# Editing an antibody Fv against small ubiquitin-related modifier

The target, small ubiquitin-related modifier: MSEEKPKEGVKTENDHINLKVAGQDGSVVQFKIKRHTPLSKLMKAYCERQGLSIRQIRFRFDGQPINETDTPSQLEMEDEDTIDVFQQSVVRGNFYFEASPSSVFP

The starting Fv, numbered sequentially along each chain: VH: EVQLVQSGAEVKKPGSSVKVSCKASGYTFTTYDMHWVRQAPGQGLEWIGEIITLLDLANYNQKFKDRATLTVDKSTSTAYMELSSLRSEDTAVYYCARSDDLELLDDVLDIWGQGTLVTVSS VL: DIQMTQSPSSVSASVGDRVTITCKASQGISNYLAWYQQKPGKSPKLLIYAANKLASGVPSRFSDSGSGTDFTLTISSLQPEDFATYFCQQDYGITLTFGGGTKVEIK

Folding the sequences together gives this model.
Amino acid sequence: MSEEKPKEGVKTENDHINLKVAGQDGSVVQFKIKRHTPLSKLMKAYCERQGLSIRQIRFRFDGQPINETDTPSQLEMEDEDTIDVFQQSVVRGNFYFEASPSSVFP
Amino acid sequence: EVQLVQSGAEVKKPGSSVKVSCKASGYTFTTYDMHWVRQAPGQGLEWIGEIITLLDLANYNQKFKDRATLTVDKSTSTAYMELSSLRSEDTAVYYCARSDDLELLDDVLDIWGQGTLVTVSS
Amino acid sequence: DIQMTQSPSSVSASVGDRVTITCKASQGISNYLAWYQQKPGKSPKLLIYAANKLASGVPSRFSDSGSGTDFTLTISSLQPEDFATYFCQQDYGITLTFGGGTKVEIK
């Protein structure tokens, strides 16, 4: 091995994966997350970094809604996988339609 | 200065409940999660659970899931831990501690409250 | 739950001594380990996280080694302010768990 720092520091090997969060505007934000950490923590971090309310967006992996307690391991995510984010317009009067089963944020 | 200031000591009877507050200052409350940890006299540390402050969503140690309730009031930057059905073995110092997890790598408890002694006696 | 076993439970040492504390996990936890220092009547204070990173303001005489299941906290030259109880903590599992603590006492 070389002398000092490899490409990504040893502490981030097989126990973390890099996930991409892709917005409809073409933006991509990357996160490192443990395979057993609830994806709700990633959703929190994304909302904070983007200045968005969790109620205004939806998260999907492979076309399916991500539940609050889902983990990368449970969804069989691999390194460099992509989570898609969809903005949901707020209708005048703040009417929300509750999501179908498995959706975290309709 | 980043601080977590907890409510004062409590003396409780068996079967009652206690609610401990933890007021945060010096940082944006919703960018860090809050953990609760207790320490019985002369004993080690025991994790009760965490609350994702932005989402108001708690994760519990299974041991406490039926008796502990973690909540937050974002408007006052205050976290709360309520423990019900108290028993003498619940006598402990209860700590709040925030996690430094901006990159989602570790639940590192970097700032701790001063602790709240809860004494449960008959 | 992942059990964390610390040894020794206490150690008597003099200022200037090298002190070594071990922490063993019941299963592999990669480098998801932190060390805390606690003085009597005080809350714990973070020393080391990710098994090799010093927290802000922590002196370089504190170091950590190990990965997987076996970890070691070393104080290279004990100072008067280092007499305290030390805890390891894993955050690999869903439930955070702590070692039983090691009390470092003045000889």

All structures and binding outcomes described here were computed, and none was measured.

## Round 1: heavy T30D/L105H

Heavy T30D/L105H was expected to hurt binding, so the starting design remained the baseline. The edits put a negative charge in CDR-H1 and a polar ring in place of a CDR-H3 leucine. Neither design had a reliable pose on the target, so contacts could not explain the result.

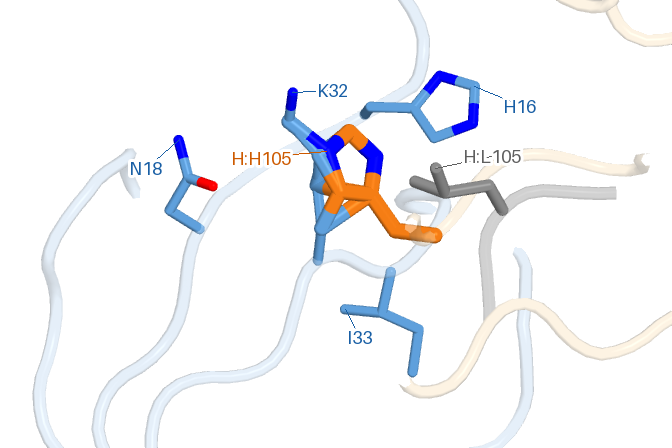
Heavy L105H, with the old side chain in gray, the new one in orange, and target H16, N18, K32 and I33 in blue. The close-ups each come from a single predicted structure, whose polar contacts are dashed; a bond that most other predictions lack is treated as absent in the text.

## Round 2: heavy L54K/L104I and light D91E

With heavy L54K/L104I and light D91E, the modelled interface deteriorated, and the baseline stood. Lysine brought a positive charge to CDR-H2, isoleucine shifted a branch point in CDR-H3, and glutamate lengthened an acid in CDR-L3. The pose stayed uncertain, and no single edit could be blamed.

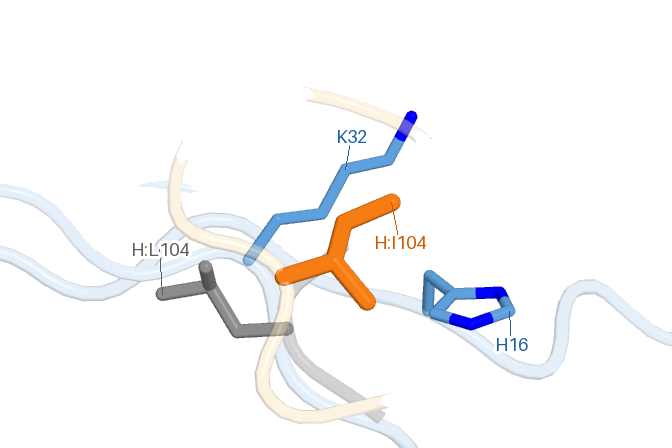
Heavy L104I with target H16 and K32, the old binder overlaid on the new pose.

## Round 3: heavy D33Y and light D91W

Heavy D33Y with light D91W was expected to hurt and was dropped. Small acids in CDR-H1 and CDR-L3 became large aromatics. Either lost charge or added bulk might have mattered, but there was no trustworthy pose to consult.

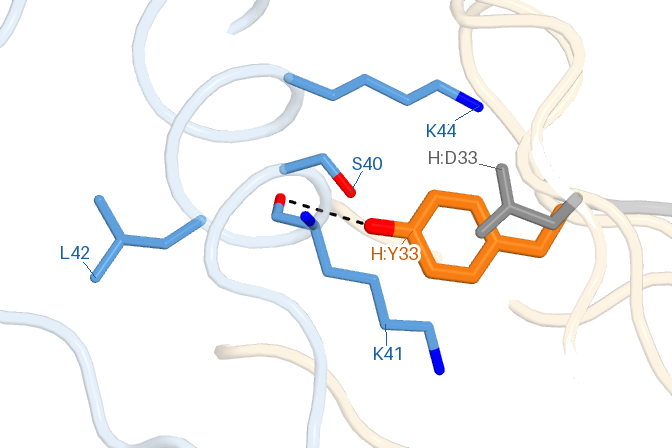
Heavy D33Y with target S40, K41, L42 and K44.

## Round 4: heavy D106Y and light Y32L/K53W

The modelled interface deteriorated under heavy D106Y and light Y32L/K53W, and none was kept. Aromatics replaced charged residues in CDR-H3 and CDR-L2, while CDR-L1 lost a ring. With the binder's placement unresolved, the cause remained open.

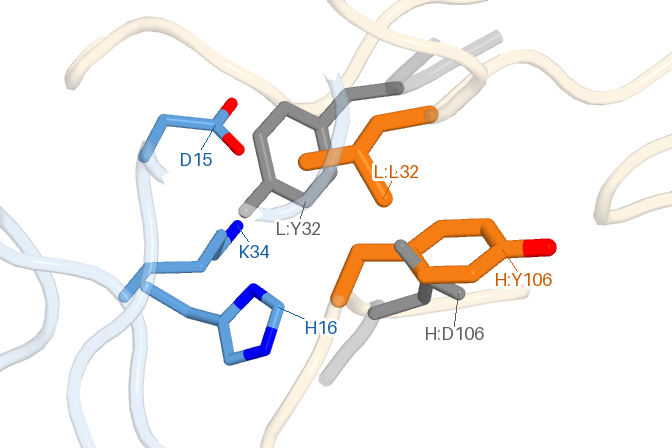
Light Y32L and heavy D106Y with target D15, H16 and K34.

## Round 5: light Y32H

Light Y32H left predicted binding about the same, and the baseline kept its tyrosine. Histidine preserved a flat, hydrogen-bonding ring in CDR-L1, which may explain the tolerance, although no dependable contacts supported that reading.

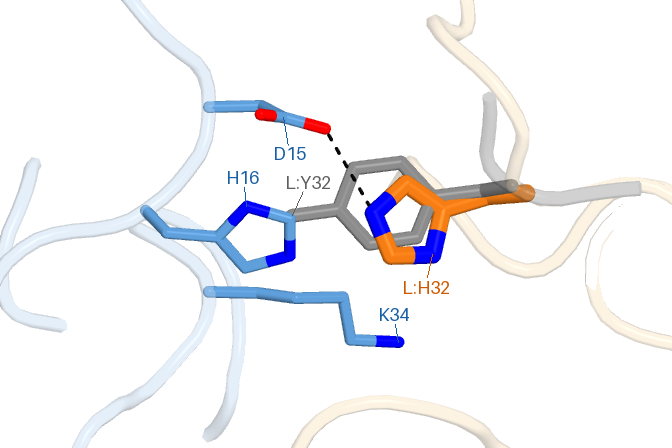
Light Y32H with target D15, H16 and K34.

## Round 6: heavy Y32I/L55Q

Heavy Y32I/L55Q was expected to hurt, so it was set aside. CDR-H1 exchanged an aromatic ring for a branched side chain, and a hydrophobic CDR-H2 position became polar. The pose was too uncertain to tie either change to the target.

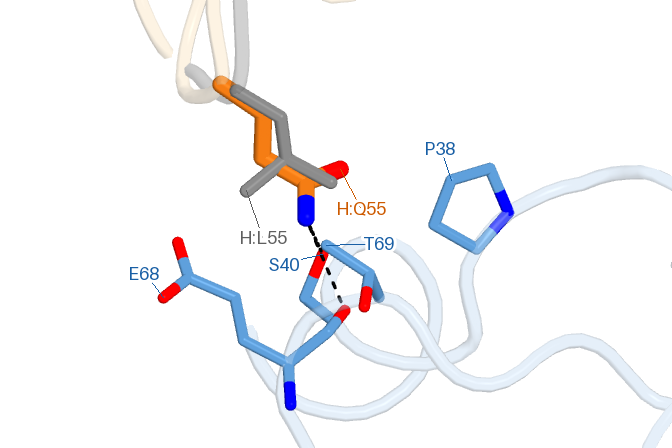
Heavy L55Q with target P38, S40, E68 and T69, the old binder overlaid on the new pose.

## Round 7: heavy L104W

Heavy L104W was expected to make little difference and was not adopted. A much larger hydrophobic side chain in CDR-H3 brought no evident benefit or penalty, and the binder still lacked a settled position.

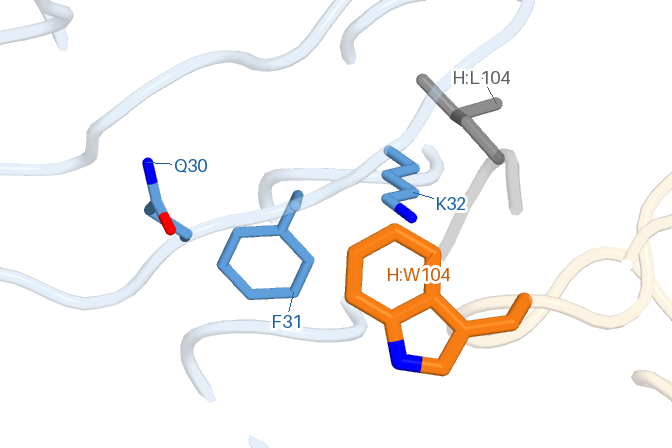
Heavy L104W with target Q30, F31 and K32, the old binder overlaid on the new pose.

## Round 8: heavy D33F/L104F/L105S

After heavy D33F/L104F/L105S, the modelled interface deteriorated, leaving the baseline in place. CDR-H1 again traded an acid for an aromatic, while adjacent CDR-H3 leucines became a bulky ring and a small polar residue. No reliable contacts were available to explain the decline.

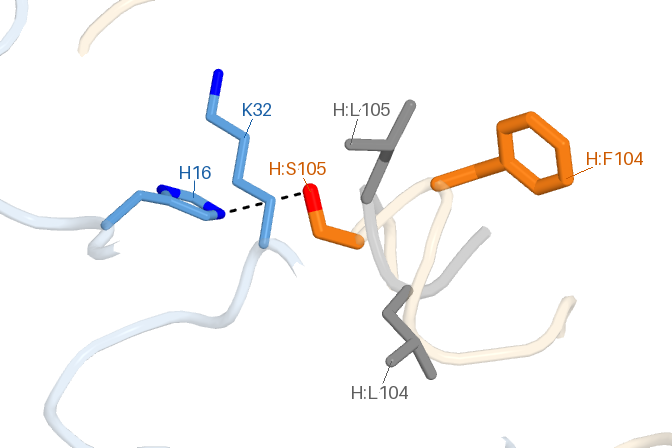
Heavy L104F/L105S with target H16 and K32, the old binder overlaid on the new pose.

## Round 9: heavy T31I/L54I/L104F

Heavy T31I/L54I/L104F was expected to hurt and was discarded. The edits enlarged or reshaped hydrophobic surface in all three heavy-chain loops, yet produced no well-defined pose from which to infer a cause.

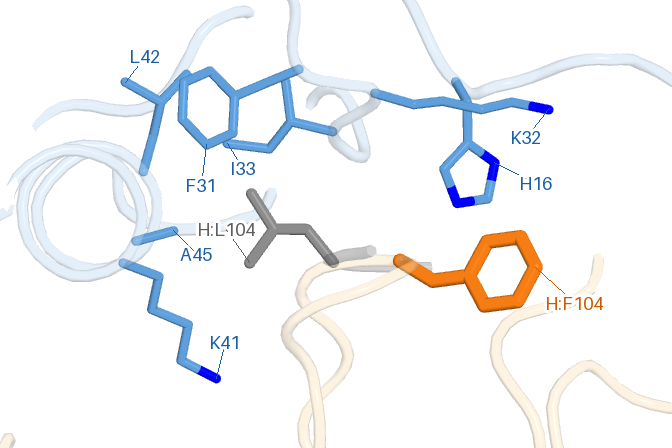
Heavy L104F with target H16, F31, K32, I33, K41, L42 and A45.

## Round 10: heavy L55F

Heavy L55F was expected to help and became the baseline. The binder now had a credible pose, in which this CDR-H2 phenylalanine lay against target S40, M43, K44, I54 and E68.

Because the edit came alone, the gain belonged to it. A broad ring can cover both hydrophobic residues and the carbon stems of lysine and glutamate, so it plausibly filled this patch better than leucine.

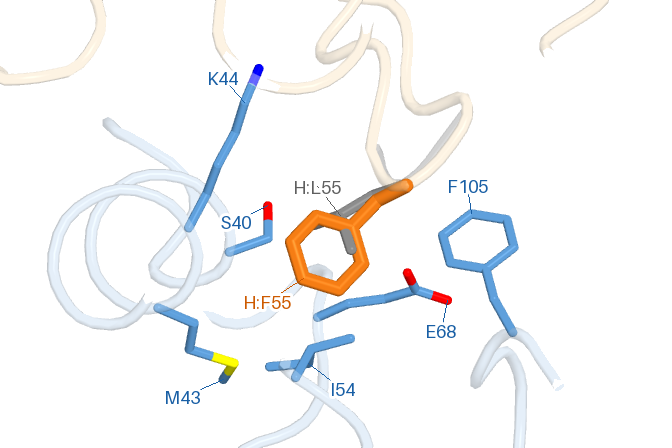
Heavy L55F with target S40, M43, K44, I54 and E68, the old binder overlaid on the new pose.

## Round 11: heavy L109F and light I94T

The modelled interface improved with heavy L109F and light I94T, and both were carried forward. In CDR-L3, isoleucine had only grazed target H36, whereas threonine packed against it. A smaller, polar side chain may have fitted more comfortably beside the histidine. Heavy position 109, in CDR-H3, made no consistent target contact before or after, but could have influenced loop shape, so the credit could not be divided.

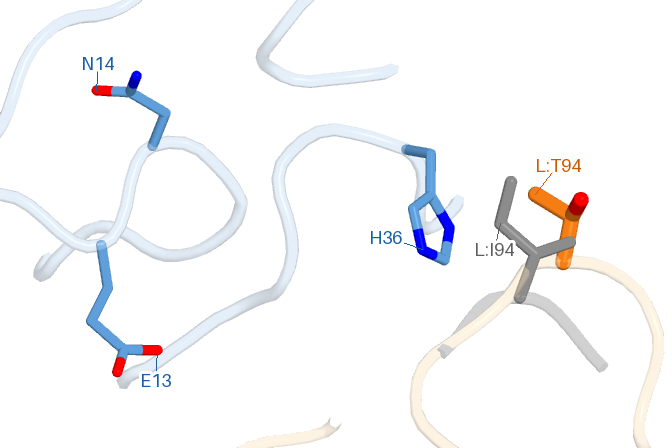
Light I94T with target E13, N14 and H36.

## Round 12: heavy L54F/L57I

With heavy L54F/L57I, the modelled interface deteriorated sharply, and the pair was rejected. In the baseline, heavy L54 rested on target K44, and heavy L57 on target E68 and T69. After the edits, the pose was no longer reliable. Reshaping CDR-H2 on both sides of heavy F55 may have disturbed its fit.

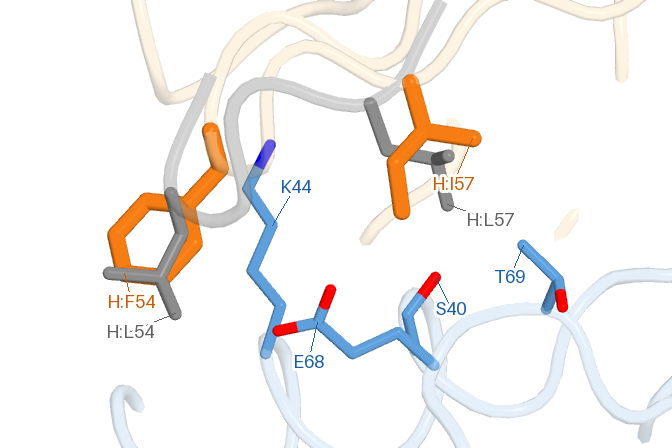
Heavy L54F/L57I with target S40, K44, E68 and T69.

## Round 13: heavy L54F/V108Y

Heavy L54F/V108Y was expected to hurt greatly, and the baseline held. Heavy L54 had packed against target K44, while heavy V108 in CDR-H3 had no stable partner on the target. With both enlarged, the binder's placement became uncertain. Heavy L54F was shared with the previous round, which made it a suspect without isolating it.

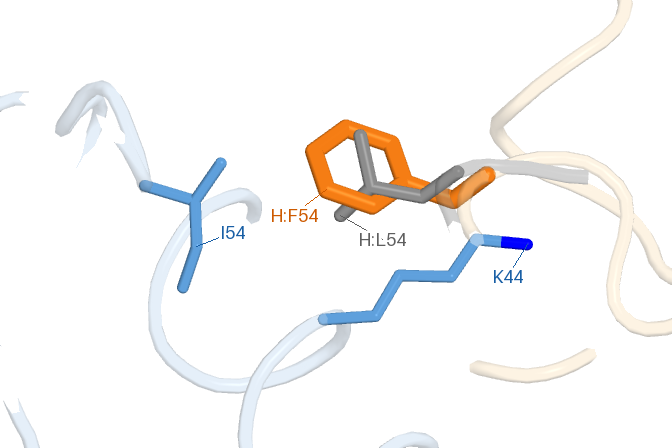
Heavy L54F with target K44 and I54.

## Round 14: heavy T31S/L54F

The modelled interface deteriorated with heavy T31S/L54F, so the baseline was unchanged. Heavy T31 in CDR-H1 had leaned on target E48, one helical turn from target K44, the partner of heavy L54. Removing a methyl group and adding a ring again left no dependable pose, suggesting that this baseline accommodated heavy F54 poorly.

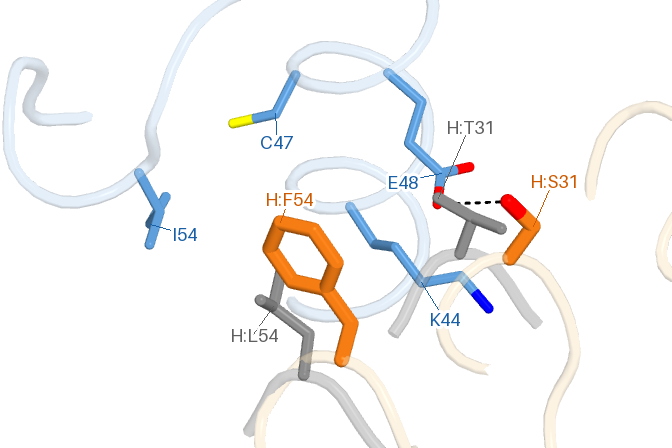
Heavy T31S/L54F with target K44, C47, E48 and I54.

## Round 15: heavy V108Y and light D91Y

Heavy V108Y with light D91Y was expected to help, and both entered the baseline. Heavy Y108, like the valine, made no lasting target contact. Light Y91 kept the aspartate's backbone hydrogen bond to target K34, a bond that needs no particular side chain.

The contacts changed elsewhere. Heavy L105 gained packing against target H16 and K34, and heavy D107 formed a salt bridge with target K34. Meanwhile, heavy T31 left target E48, heavy F55 left target M43, and heavy D33 lost its salt bridge to target K44. The tyrosines may therefore have acted indirectly, by repositioning CDR-H3.

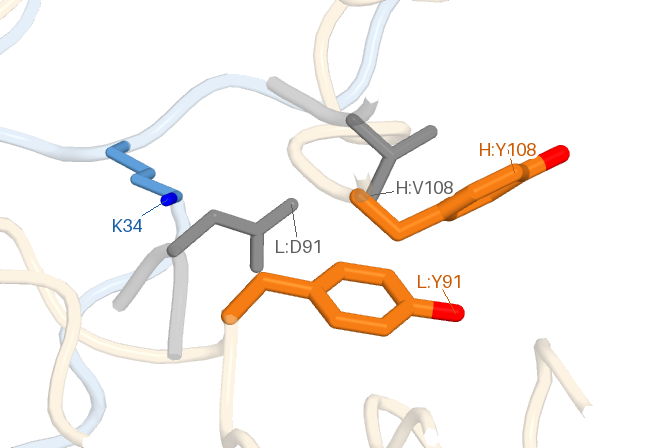
Light D91Y and heavy V108Y with target K34.

## Round 16: heavy T31S/L54F/D100Y

With heavy T31S/L54F/D100Y, the modelled interface improved, giving a new baseline. Contacts at the edited sites explained little: heavy S31 still only brushed target K44, heavy F54 packed against that lysine as leucine had, and heavy position 100 in CDR-H3 remained without a steady target partner. Elsewhere, heavy L102 gained packing against target K44, while heavy E50 lost a salt bridge to target K41.

Heavy T31S/L54F had been unfavorable in round 14. The reversal suggested a dependence on context, supplied by heavy D100Y, the two tyrosines from round 15, or their combination.

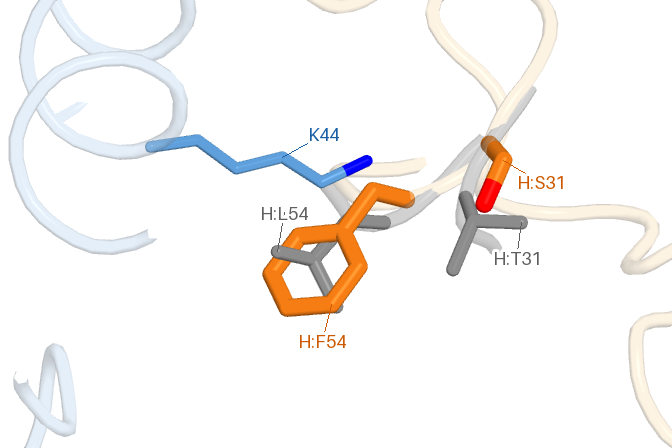
Heavy T31S/L54F with target K44.

## Round 17: heavy D33P/N59T

Heavy D33P/N59T left predicted binding essentially level and was not retained. In CDR-H1, proline gave up the aspartate's salt bridge to target K41 and scarcely reached that residue. In CDR-H2, threonine packed against target P38, which asparagine had only skimmed.

Heavy E50 and D107 both formed salt bridges with target K41, and heavy F55 gained contact with target I54, although heavy L102 lost target K44. Other acids apparently compensated for the missing aspartate.

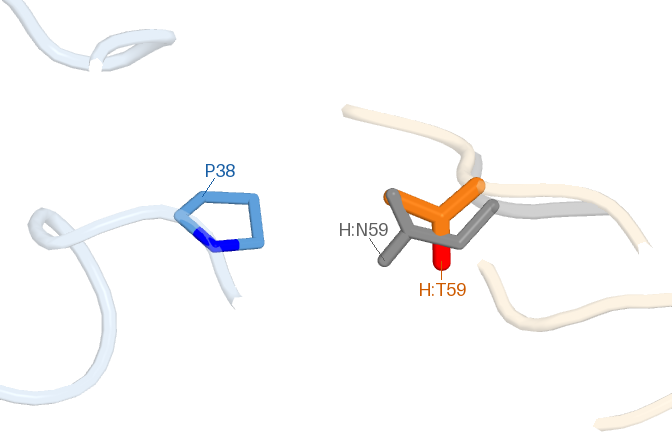
Heavy N59T with target P38.

## Round 18: heavy F55L/D101P/E103G

Heavy F55L/D101P/E103G was expected to hurt severely, and the baseline was kept. Heavy F55 had covered target S40, K44 and E68, whereas leucine met target P38 and E68. In CDR-H3, heavy D101 had formed salt bridges with target K41 and K44, but proline retained only a faint contact with the former. Heavy E103G removed a marginal contact with target R49. Heavy F54 picked up target S40 and K41, while heavy L102 lost target E48.

Losing both the ring and the salt bridges was a plausible cause, though proline and glycine could also have altered the loop's shape and flexibility.

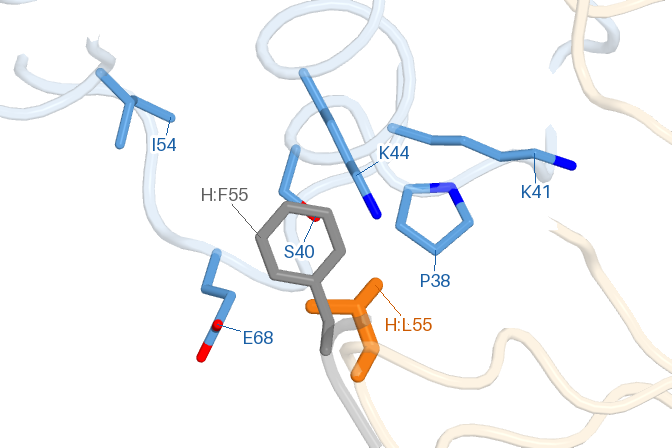
Heavy F55L with target P38, S40, K41, K44, I54 and E68.

## The final design and what the target wants

The best design was the baseline from round 16, carrying heavy T31S/L54F/L55F/D100Y/V108Y/L109F and light D91Y/I94T. Its interface was confidently modelled, and its predicted binding was far better than that of the starting Fv.

Final sequence: VH: EVQLVQSGAEVKKPGSSVKVSCKASGYTFTSYDMHWVRQAPGQGLEWIGEIITFFDLANYNQKFKDRATLTVDKSTSTAYMELSSLRSEDTAVYYCARSYDLELLDDYFDIWGQGTLVTVSS VL: DIQMTQSPSSVSASVGDRVTITCKASQGISNYLAWYQQKPGKSPKLLIYAANKLASGVPSRFSDSGSGTDFTLTISSLQPEDFATYFCQQYYGTTLTFGGGTKVEIK

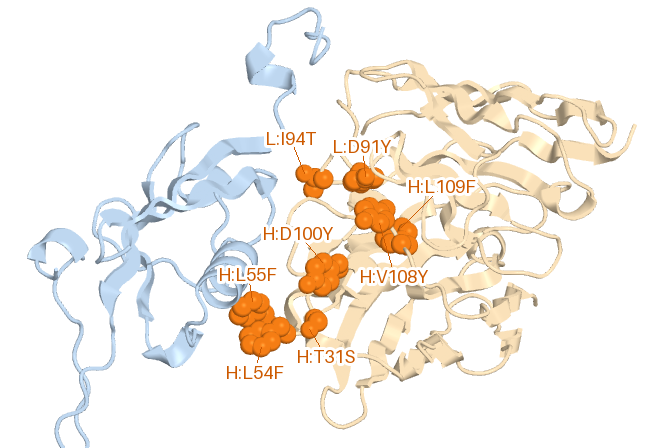
The whole final complex, with the target in pale blue, the binder in pale orange, and side chains that differ from the start as orange spheres.

The predictions favored hydrophobic packing combined with acidic partners around the target helix bearing K41 and K44. The clearest preference was for phenylalanine at heavy position 55, against target S40, K44 and E68. Heavy I52, F54, L57 and L102 extended that packing, while heavy D33 paired with target K41 and heavy D101 with both lysines.

Along the target's strands, the favored design placed hydrophobic heavy L104 against target F31 and I33, heavy L105 against target H16 and K32 through K34, and acidic heavy D107 beside target K34. Aromatic light Y32 and Y92 met target H16, small polar light T94 met target H36, and the CDR-L3 backbone hydrogen-bonded to target D15, H16 and K34. Most of these roles rested on modelled contacts rather than isolated edits.

The predictions argued against removing heavy F55 and D101 together, or reshaping heavy positions 54 and 57 at once. They tolerated the loss of heavy D33 when other acids reached target K41, and favored a ring at heavy position 54 only alongside additional tyrosines in CDR-H3 and CDR-L3.